Our starting design was an 85-residue minibinder that met its target along two surfaces. Its first two strands and part of its helix covered a hydrophobic stretch near the target's N-terminus, while its third strand paired with the target's backbone amid several arginines. The target was sex-regulated protein janus-B from the melanogaster group. All structures and outcomes here were computed rather than measured, so real binding may differ.

Target sequence: MKTLNLLAPVSQLLKPLRRQSSSRVNALLINVPRVQLSKGKNKYLLMMIHMHGLTRFGRTIVRGSASKDHEEIFEEIQKEMDKIGICAKCLGGGFISNKEDKKVMKIYGCCKTFGEAPHGRTKDILLSWTKFQHYNIILPKKNLNAYQ

Starting binder: HTARFRVRIRRRTPEGEEEIEEEVELPAGTTMYDVAEAIVDGFPNWRIIDVDRLAPDVLKLILEPEDGSPEATYTIEIRRLPPRQ

The predicted pose of the binder on its target:
């Protein structure tokens, strides 16, 4: 695998910017809320979003609902993103049990339609957020019911 | 005047981690997003798979190979610095 030579200065990577600035990426992508979850048991999706035409600049978001199916969550997010020129792709789904009073969360299972999300990535996203940084987030073994 | 940034690039592989950090000065009006785009343009065959604003002046990027190989990742932190006094 070819990797960028880390001995090269960062200023070499940024050389094109020294003559003029570019603003092809805008705040719409960054302002999409990163995490939306309810307390209690959620069906959830992990999704990749990007500005239309900027496929190499992706952002990963977490979307859960206590009441909606995985397919409904996807359809609503896709419709919302379309309105602001953002493409959305599902990376998989599962369940999140969010016991807010105990600051305990379990991330597990899969979605029949979209498969199993990389739950480790979901955990990392949640822990990077001040609301959840002190939670005990558990990824149980596969002896749990994957579809419930 | 100029826009100043601190850029930290960390590469993680199964064999270890490497990191560089550098301060740069760029034309006035340059944003953290401009810097992020220029960085990914300098990483052929890689894509940003996540971007997070850790603070109003801090942007974090995660890059993985476009071909889906998970052997290495880059974590890049872009911090806007205050103007010089």
């Amino acid at each position: 695998m070819k990797t960028l030579n880390l001995l090269a200065p960062v200023s070499q990577l940024l050389k094109p910017l020294r003559r003029q600035s570019s603003s092809r990426v805008n705040a719409l992508l960054i302002n999409v809320p990163r995490v939306q979850l309810s307390k209690g048991k959620n069906k959830y999706l992990l999704m990749m979003i990007h500005m239309h035409g900027l496929t190499r600049f992706g952002r990963t978001i977490v979307r859960g609902s206590a009441s909606k199916d995985h397919e409904e969550i996807f359809e609503e997010i896709q419709k919302e993103m379309d309105k602001i020129g953002i493409c959305a792709k599902c990376l998989g789904g599962g369940f999140i049990s969010n016991k807010e009073d105990k600051k305990v969360m379990k991330i597990y299972g899969c979605c029949k339609t979209f498969g199993e999300a990389p739950h480790g990535r979901t955990k990392d996203i949640l822990l990077s957020w001040t609301k959840f940084q002190h939670y005990n987030i558990i990824l149980p073994k596969k002896n749990l019911n994957a579809y419930q | 005047h100029t826009a100043r940034f601190r850029v930290r690039i960390r590469r993680r592989t199964p064999e270890g981690e490497e990191e560089i950090e550098e301060e740069v000065e760029l034309p006035a009006g340059t944003t953290m997003y401009d810097v992020a785009e220029a960085i990914v343009d300098g990483f052929p065959n890689w894509r940003i798979i996540d971007v997070d604003r850790l603070a109003p002046d801090v942007l974090k990027l995660i890059l993985e190979p476009e071909d889906g190989s998970p052997e290495a990742t880059y974590t890049i932190e872009i911090r806007r610095l205050p103007p010089r006094q």

On the first surface, binder V7, I20, V24, L26 and V35 lay against target V10, L14 and L17. On the second, binder I48 and D50 made backbone hydrogen bonds along target R56 to T60, with acidic side chains reaching target R34, R56 and R121. Binder Y33 and A36 faced target I30 and F57, respectively. Each variant was compared with the best design so far, called the reference.

## Variant 1: D50K+E66D

We begin with two salt bridges, from binder D50 to target R34 and from binder E66 to target R56. With D50K+E66D, the binder was predicted to bind much more weakly. No reliable pose emerged, but a lysine facing arginine could be repelled, and a shorter acid might fall short of its partner.

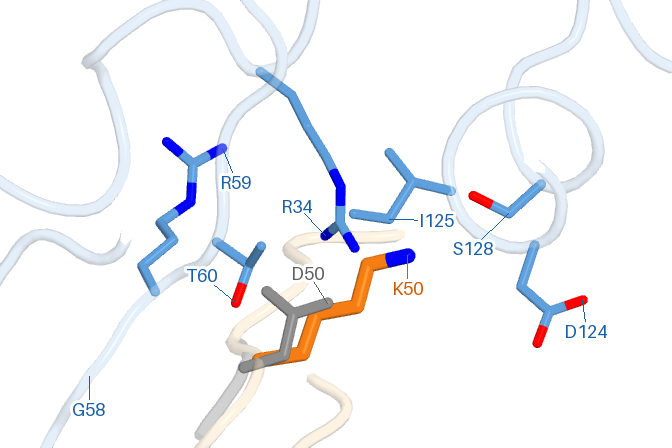
D50K laid onto the earlier design's pose near target R34 and T60, with the old side chain gray, the new one orange and target residues blue. In every panel, a dashed line is a polar contact in that particular model; the discussion ignores those that don't recur across predictions.

## Variant 2: D41S+E71R+A72Q

Binder D41 only grazed target R56, and binder E71 and A72 had no lasting contact. The variant scored far below the reference. The model could not place it with confidence, and the original contacts offered little explanation.

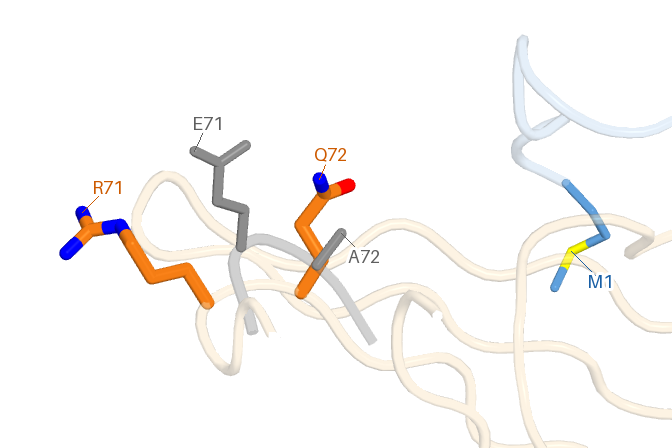
E71R and A72Q, shown with target M1.

## Variant 3: Y33L

On the binder's helix, Y33 rested against target V25 and I30. Y33L was predicted to boost binding greatly and became the reference. The leucine kept target I30 and reached A27 and F57, suggesting that a smaller aliphatic side chain fitted this hydrophobic patch better than a bulky ring with a hydroxyl.

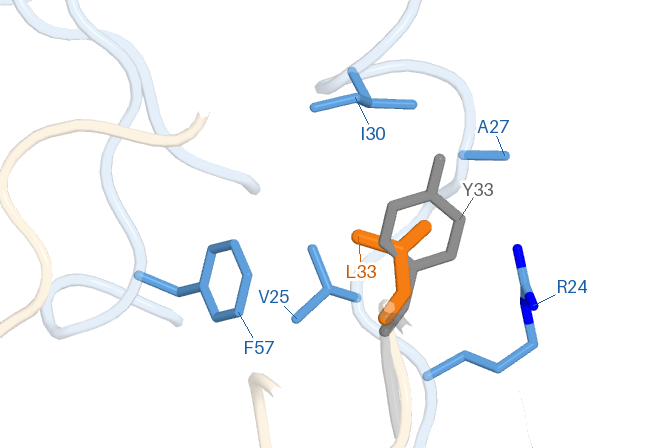
Y33L among target V25, A27, I30 and F57.

## Variant 4: E19H+R47Q+I49H

Binder R47 lay against target R56 and binder I49 against target M48, while binder E19 had no regular partner. This combination ranked far worse. H49 left M48 for target R121, and binder I48 and D50 lost their backbone hydrogen bonds to target G58. Disturbed strand pairing was a likely cause, though no single substitution could be blamed.

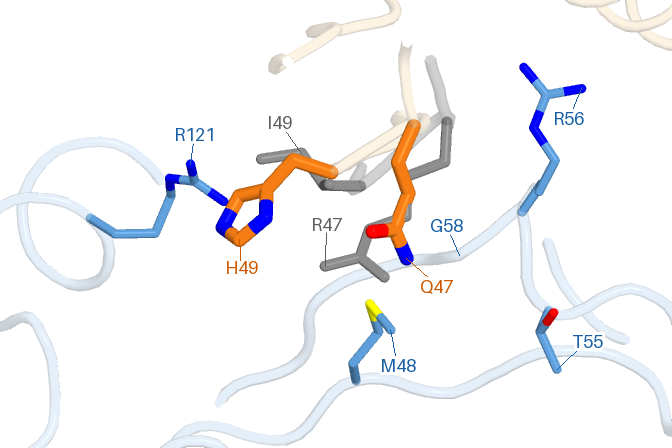
I49H and R47Q near target M48, R56, G58 and R121.

## Variant 5: V40A

Binder V40 used its backbone to hydrogen-bond with target R56. Trimming it to alanine made the design less likely to bind, by the model. That bond survived, so the contacts did not explain the loss; perhaps valine's bulk helped fill the space nearby.

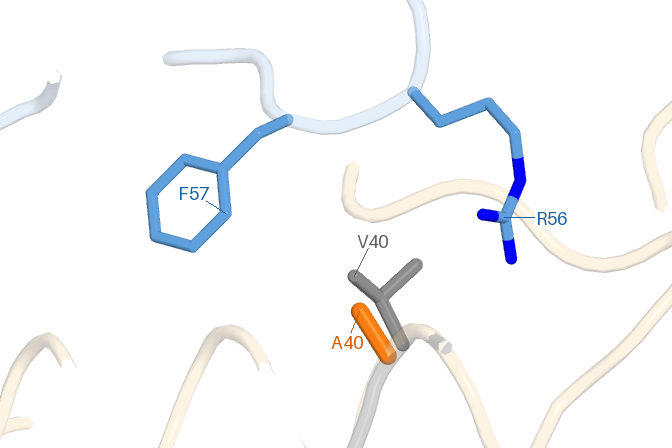
V40A beside target R56 and F57.

## Variant 6: A36V+D50S

Binder A36 sat against target F57, and binder D50 engaged target R34, G58 and T60. Together the substitutions were predicted to diminish binding sharply. There was no trustworthy pose to inspect, but valine may have crowded F57, and serine could not supply the charge for a salt bridge.

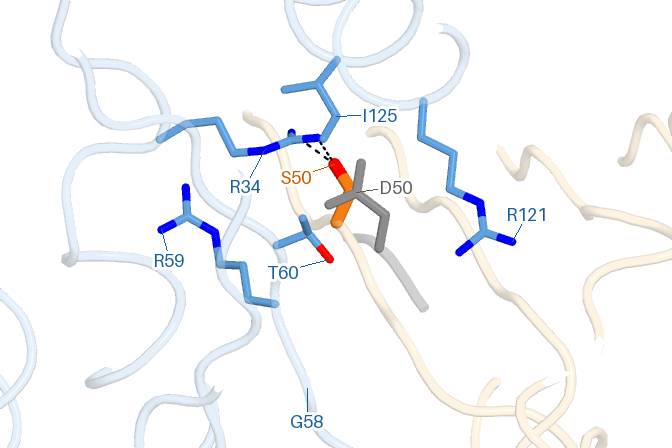
D50S with target R34, G58, T60 and R121.

## Variant 7: E37Q+F43M

In the reference, binder E37 only brushed target S23 to V25 and F57. Binder F43 touched target L13 and bonded through its backbone to target R56. The variant scored above the reference, and both substitutions were carried forward. Q37 hydrogen-bonded to target N26 and leaned on F57, while M43 kept the backbone bond and released L13. Binder D34 also met target L17. Either substitution could have supplied the gain.

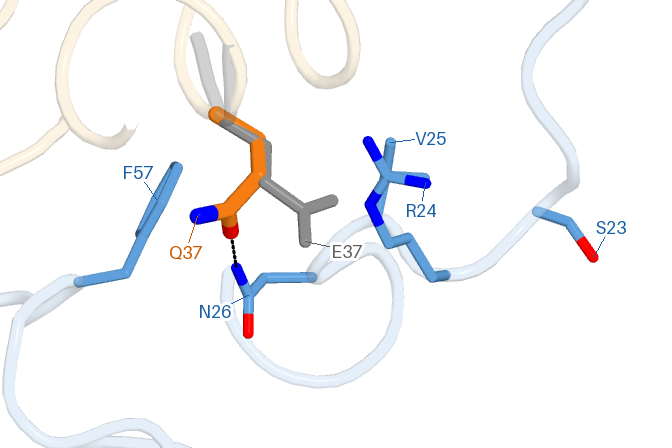
E37Q near target S23, N26 and F57.

## Variant 8: E19W+L33V+I49Q

Binder E19 skimmed target K2, binder L33 covered target I30 and F57, and binder I49 contacted target M48. The resulting design was much less likely to bind, by the model. V33 exchanged I30 for target N26, Q49 exchanged M48 for target R121, and binder D50 lost its backbone bond to target G58. As in variant 4, a polar residue at 49 accompanied poorer pairing, hinting that isoleucine helped seat the strand.

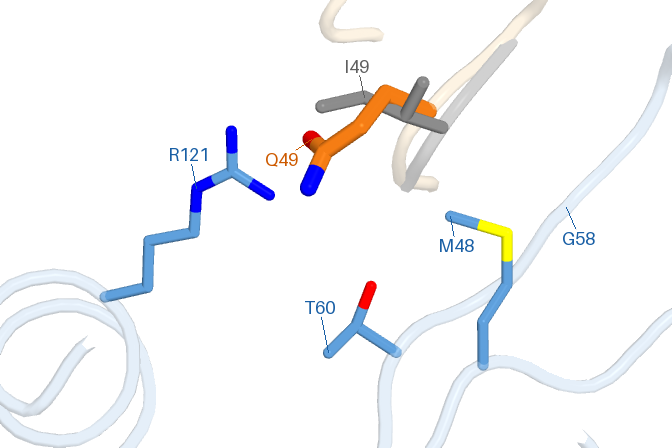
I49Q with target M48, G58, T60 and R121.

## Variant 9: Y74Q

By this point binder Y74 had no persistent contact with the target. Y74Q ranked about level with the reference and was not kept. The glutamine only grazed target L7 and contacts shifted elsewhere, so the aromatic ring probably contributed little.

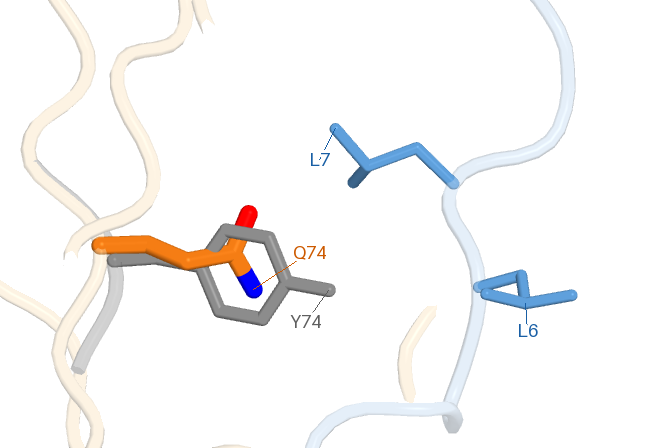
Y74Q near target L6 and L7.

## Variant 10: R11Q+D34P+D41L

Binder R11 touched target L4, binder D34 touched target L17, and binder D41 lay at the fringe of target R56. The variant was predicted to bind far more weakly. Q11 and L41 kept similar contacts, while P34 met target S23. Proline lacks a backbone amide hydrogen and may have strained the binder's helix, although the contacts alone did not explain the drop.

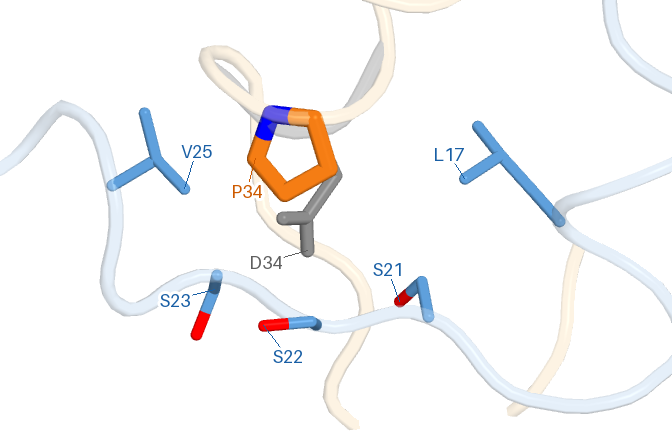
D34P with target L17, S22 and S23.

## Variant 11: Q37E+I48A+Y74Q

Binder Q37 contacted target N26 and F57. Binder I48 paired with the backbone of target R56 and G58 and touched F57, while binder Y74 remained unengaged. This design was predicted to bind more tightly and became the reference.

E37 kept its hydrogen bond and also nestled against N26, A48 preserved the pairing and the F57 contact, and Q74 stayed free. Binder I20, I39 and V40 gained contact with target V10, L14 and F57, respectively. A smaller residue at 48 may have let the surfaces settle closer, but its effect was not isolated.

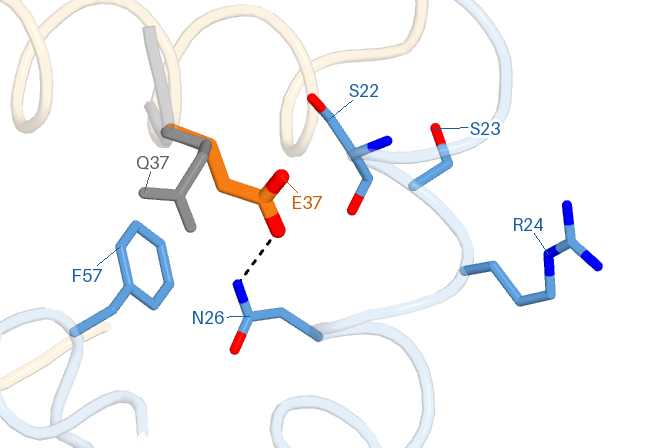
Q37E beside target S23, N26 and F57.

## Variant 12: L33N

Binder L33 now lay against target N26 and F57. Replacing it with asparagine was predicted to diminish binding greatly. N33 lost F57 and scarcely reached target N26, A27 and I30. Because asparagine is close to leucine in size but polar, the site appeared to need hydrophobic character as well as fit.

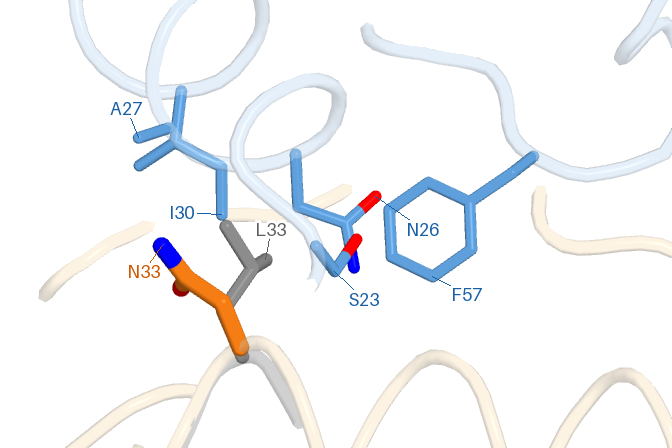
L33N among target N26, A27, I30 and F57.

## Variant 13: I20W+V35I

Over on the N-terminal patch, binder I20 touched target V10 and binder V35 touched target L14. Enlarging both left predicted binding essentially unchanged, and the reference stayed. W20 shifted to target L7 and A8, and I35 held L14, although binder I39 lost it. This surface seemed to tolerate larger hydrophobic residues without rewarding them.

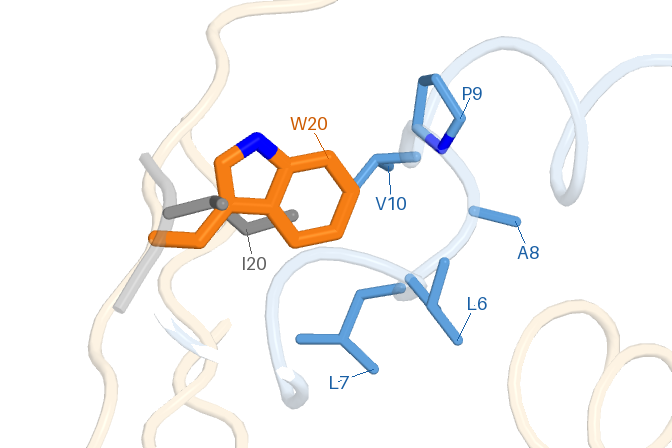
I20W alongside target L7, A8 and V10.

## Variant 14: V40D+P44Q

Binder V40 now sat against target R56 and F57, while binder P44 made only glancing contact with R56. The pair scored far below the reference. D40 formed a salt bridge with R56, but binder M43 lost its backbone bond to that arginine and binder I39 left target L14. The cost of burying a charge beside F57 may have outweighed the new bridge.

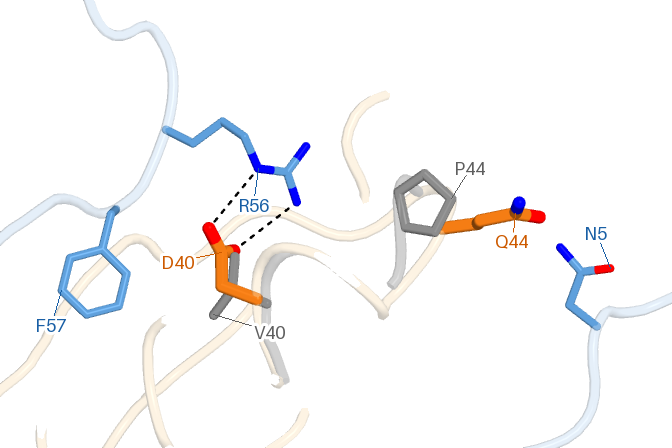
V40D and P44Q near target N5, R56 and F57.

## Variant 15: V51E+R53A+L59F

Binder V51 was tucked against target I30, F57 and R59 and paired with the backbone of G58. Binder L59 also touched I30, and binder R53 just reached it. The variant ranked much worse. E51 lost I30, F57 and the G58 pairing, and binder L33 and A36 came off F57, though A53 and F59 stayed near I30. A charge at 51 plausibly disrupted this hydrophobic cluster, perhaps with crowding from the phenylalanine.

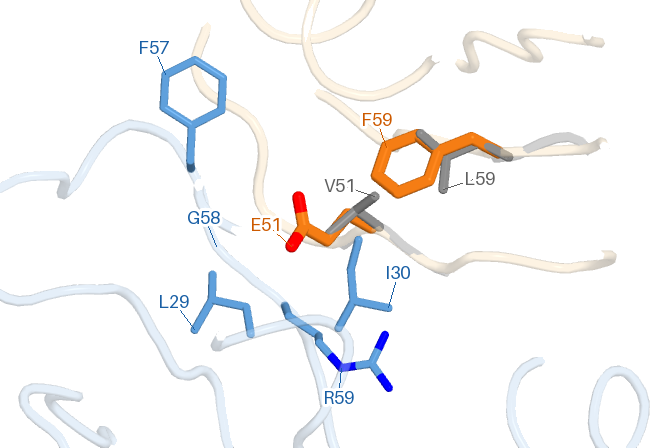
V51E and L59F with target L29, I30, F57 and R59.

## Variant 16: E37Q+M43F+E64R

Binder E37 engaged target N26 and F57, binder M43 bonded through its backbone to target R56, and binder E64 had no stable partner. The substitutions made binding less likely, by the model. Q37 kept its hydrogen bond but sat less snugly on N26, F43 regained target L13, and binder L33 lost F57. Read alongside variant 7, this was consistent with a preference for methionine at 43, without proving it.

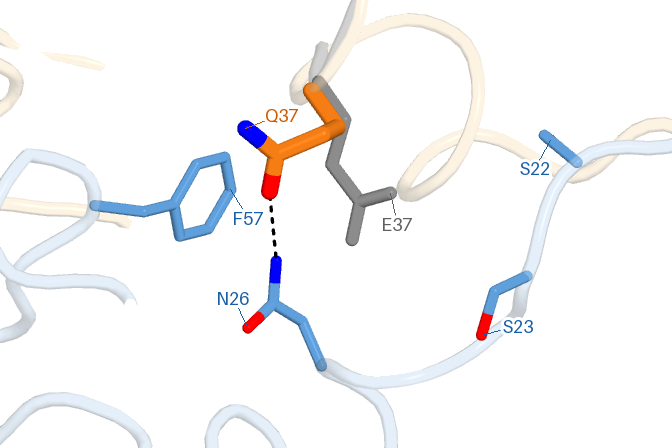
E37Q with target S22, S23, N26 and F57.

## Variant 17: V35R+E37D

Binder V35 rested on target L14, and binder E37 on target N26 and F57. The design was predicted to bind more weakly. R35 kept L14 and hydrogen-bonded to the backbone of target L13 and K15, but binder V7 and E22 lost contacts around target P9 and V10. D37 retained only its hydrogen bond to N26. Its shorter reach, or the rearranged N-terminal patch, could have accounted for the decline.

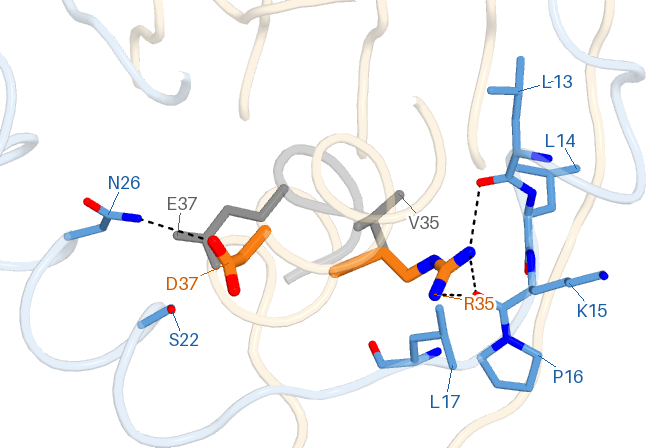
E37D and V35R near target L13, L14, K15 and N26.

## What the predictions favored

The best design overall was variant 11, which differed from the start by Y33L+F43M+I48A+Y74Q. It ranked far better than the start, and its interface was modelled with confidence.

Final binder: HTARFRVRIRRRTPEGEEEIEEEVELPAGTTMLDVAEAIVDGMPNWRAIDVDRLAPDVLKLILEPEDGSPEATQTIEIRRLPPRQ

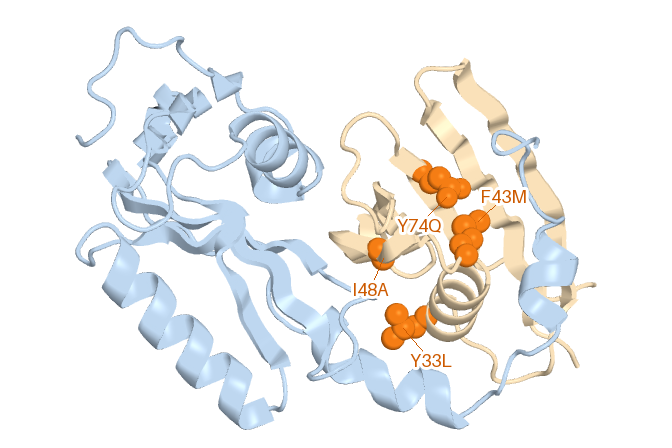
The final complex, with the target pale blue, the binder pale orange and the side chains of Y33L+F43M+I48A+Y74Q as orange spheres.

So what did this target want? The predictions favored compact hydrophobic side chains around target F57 and I30. The clearest evidence was at binder position 33, where leucine scored far above both tyrosine and asparagine, and at 40, where valine scored above alanine. Binder A36, A48 and V51 completed that cluster, with glutamate or glutamine at 37 reaching target N26 and methionine at 43 nearby, although these were tested only in combinations.

The predictions also favored a third strand paired with target R56 to T60, carrying a hydrophobic residue at binder 49 for target M48. Acids at binder 50, 52 and 66 met the surrounding target arginines. Nonpolar residues at binder 7, 20, 24, 26 and 35 covered target V10, L14 and L17, with some latitude in size at 20 and 35.

By the model, the clearest thing to avoid was a polar residue at binder 33. On the less certain evidence of combined substitutions, the predictions also discouraged charges at 35, 40 or 51, polar residues at 49, proline at 34, and loss of the acid at 50.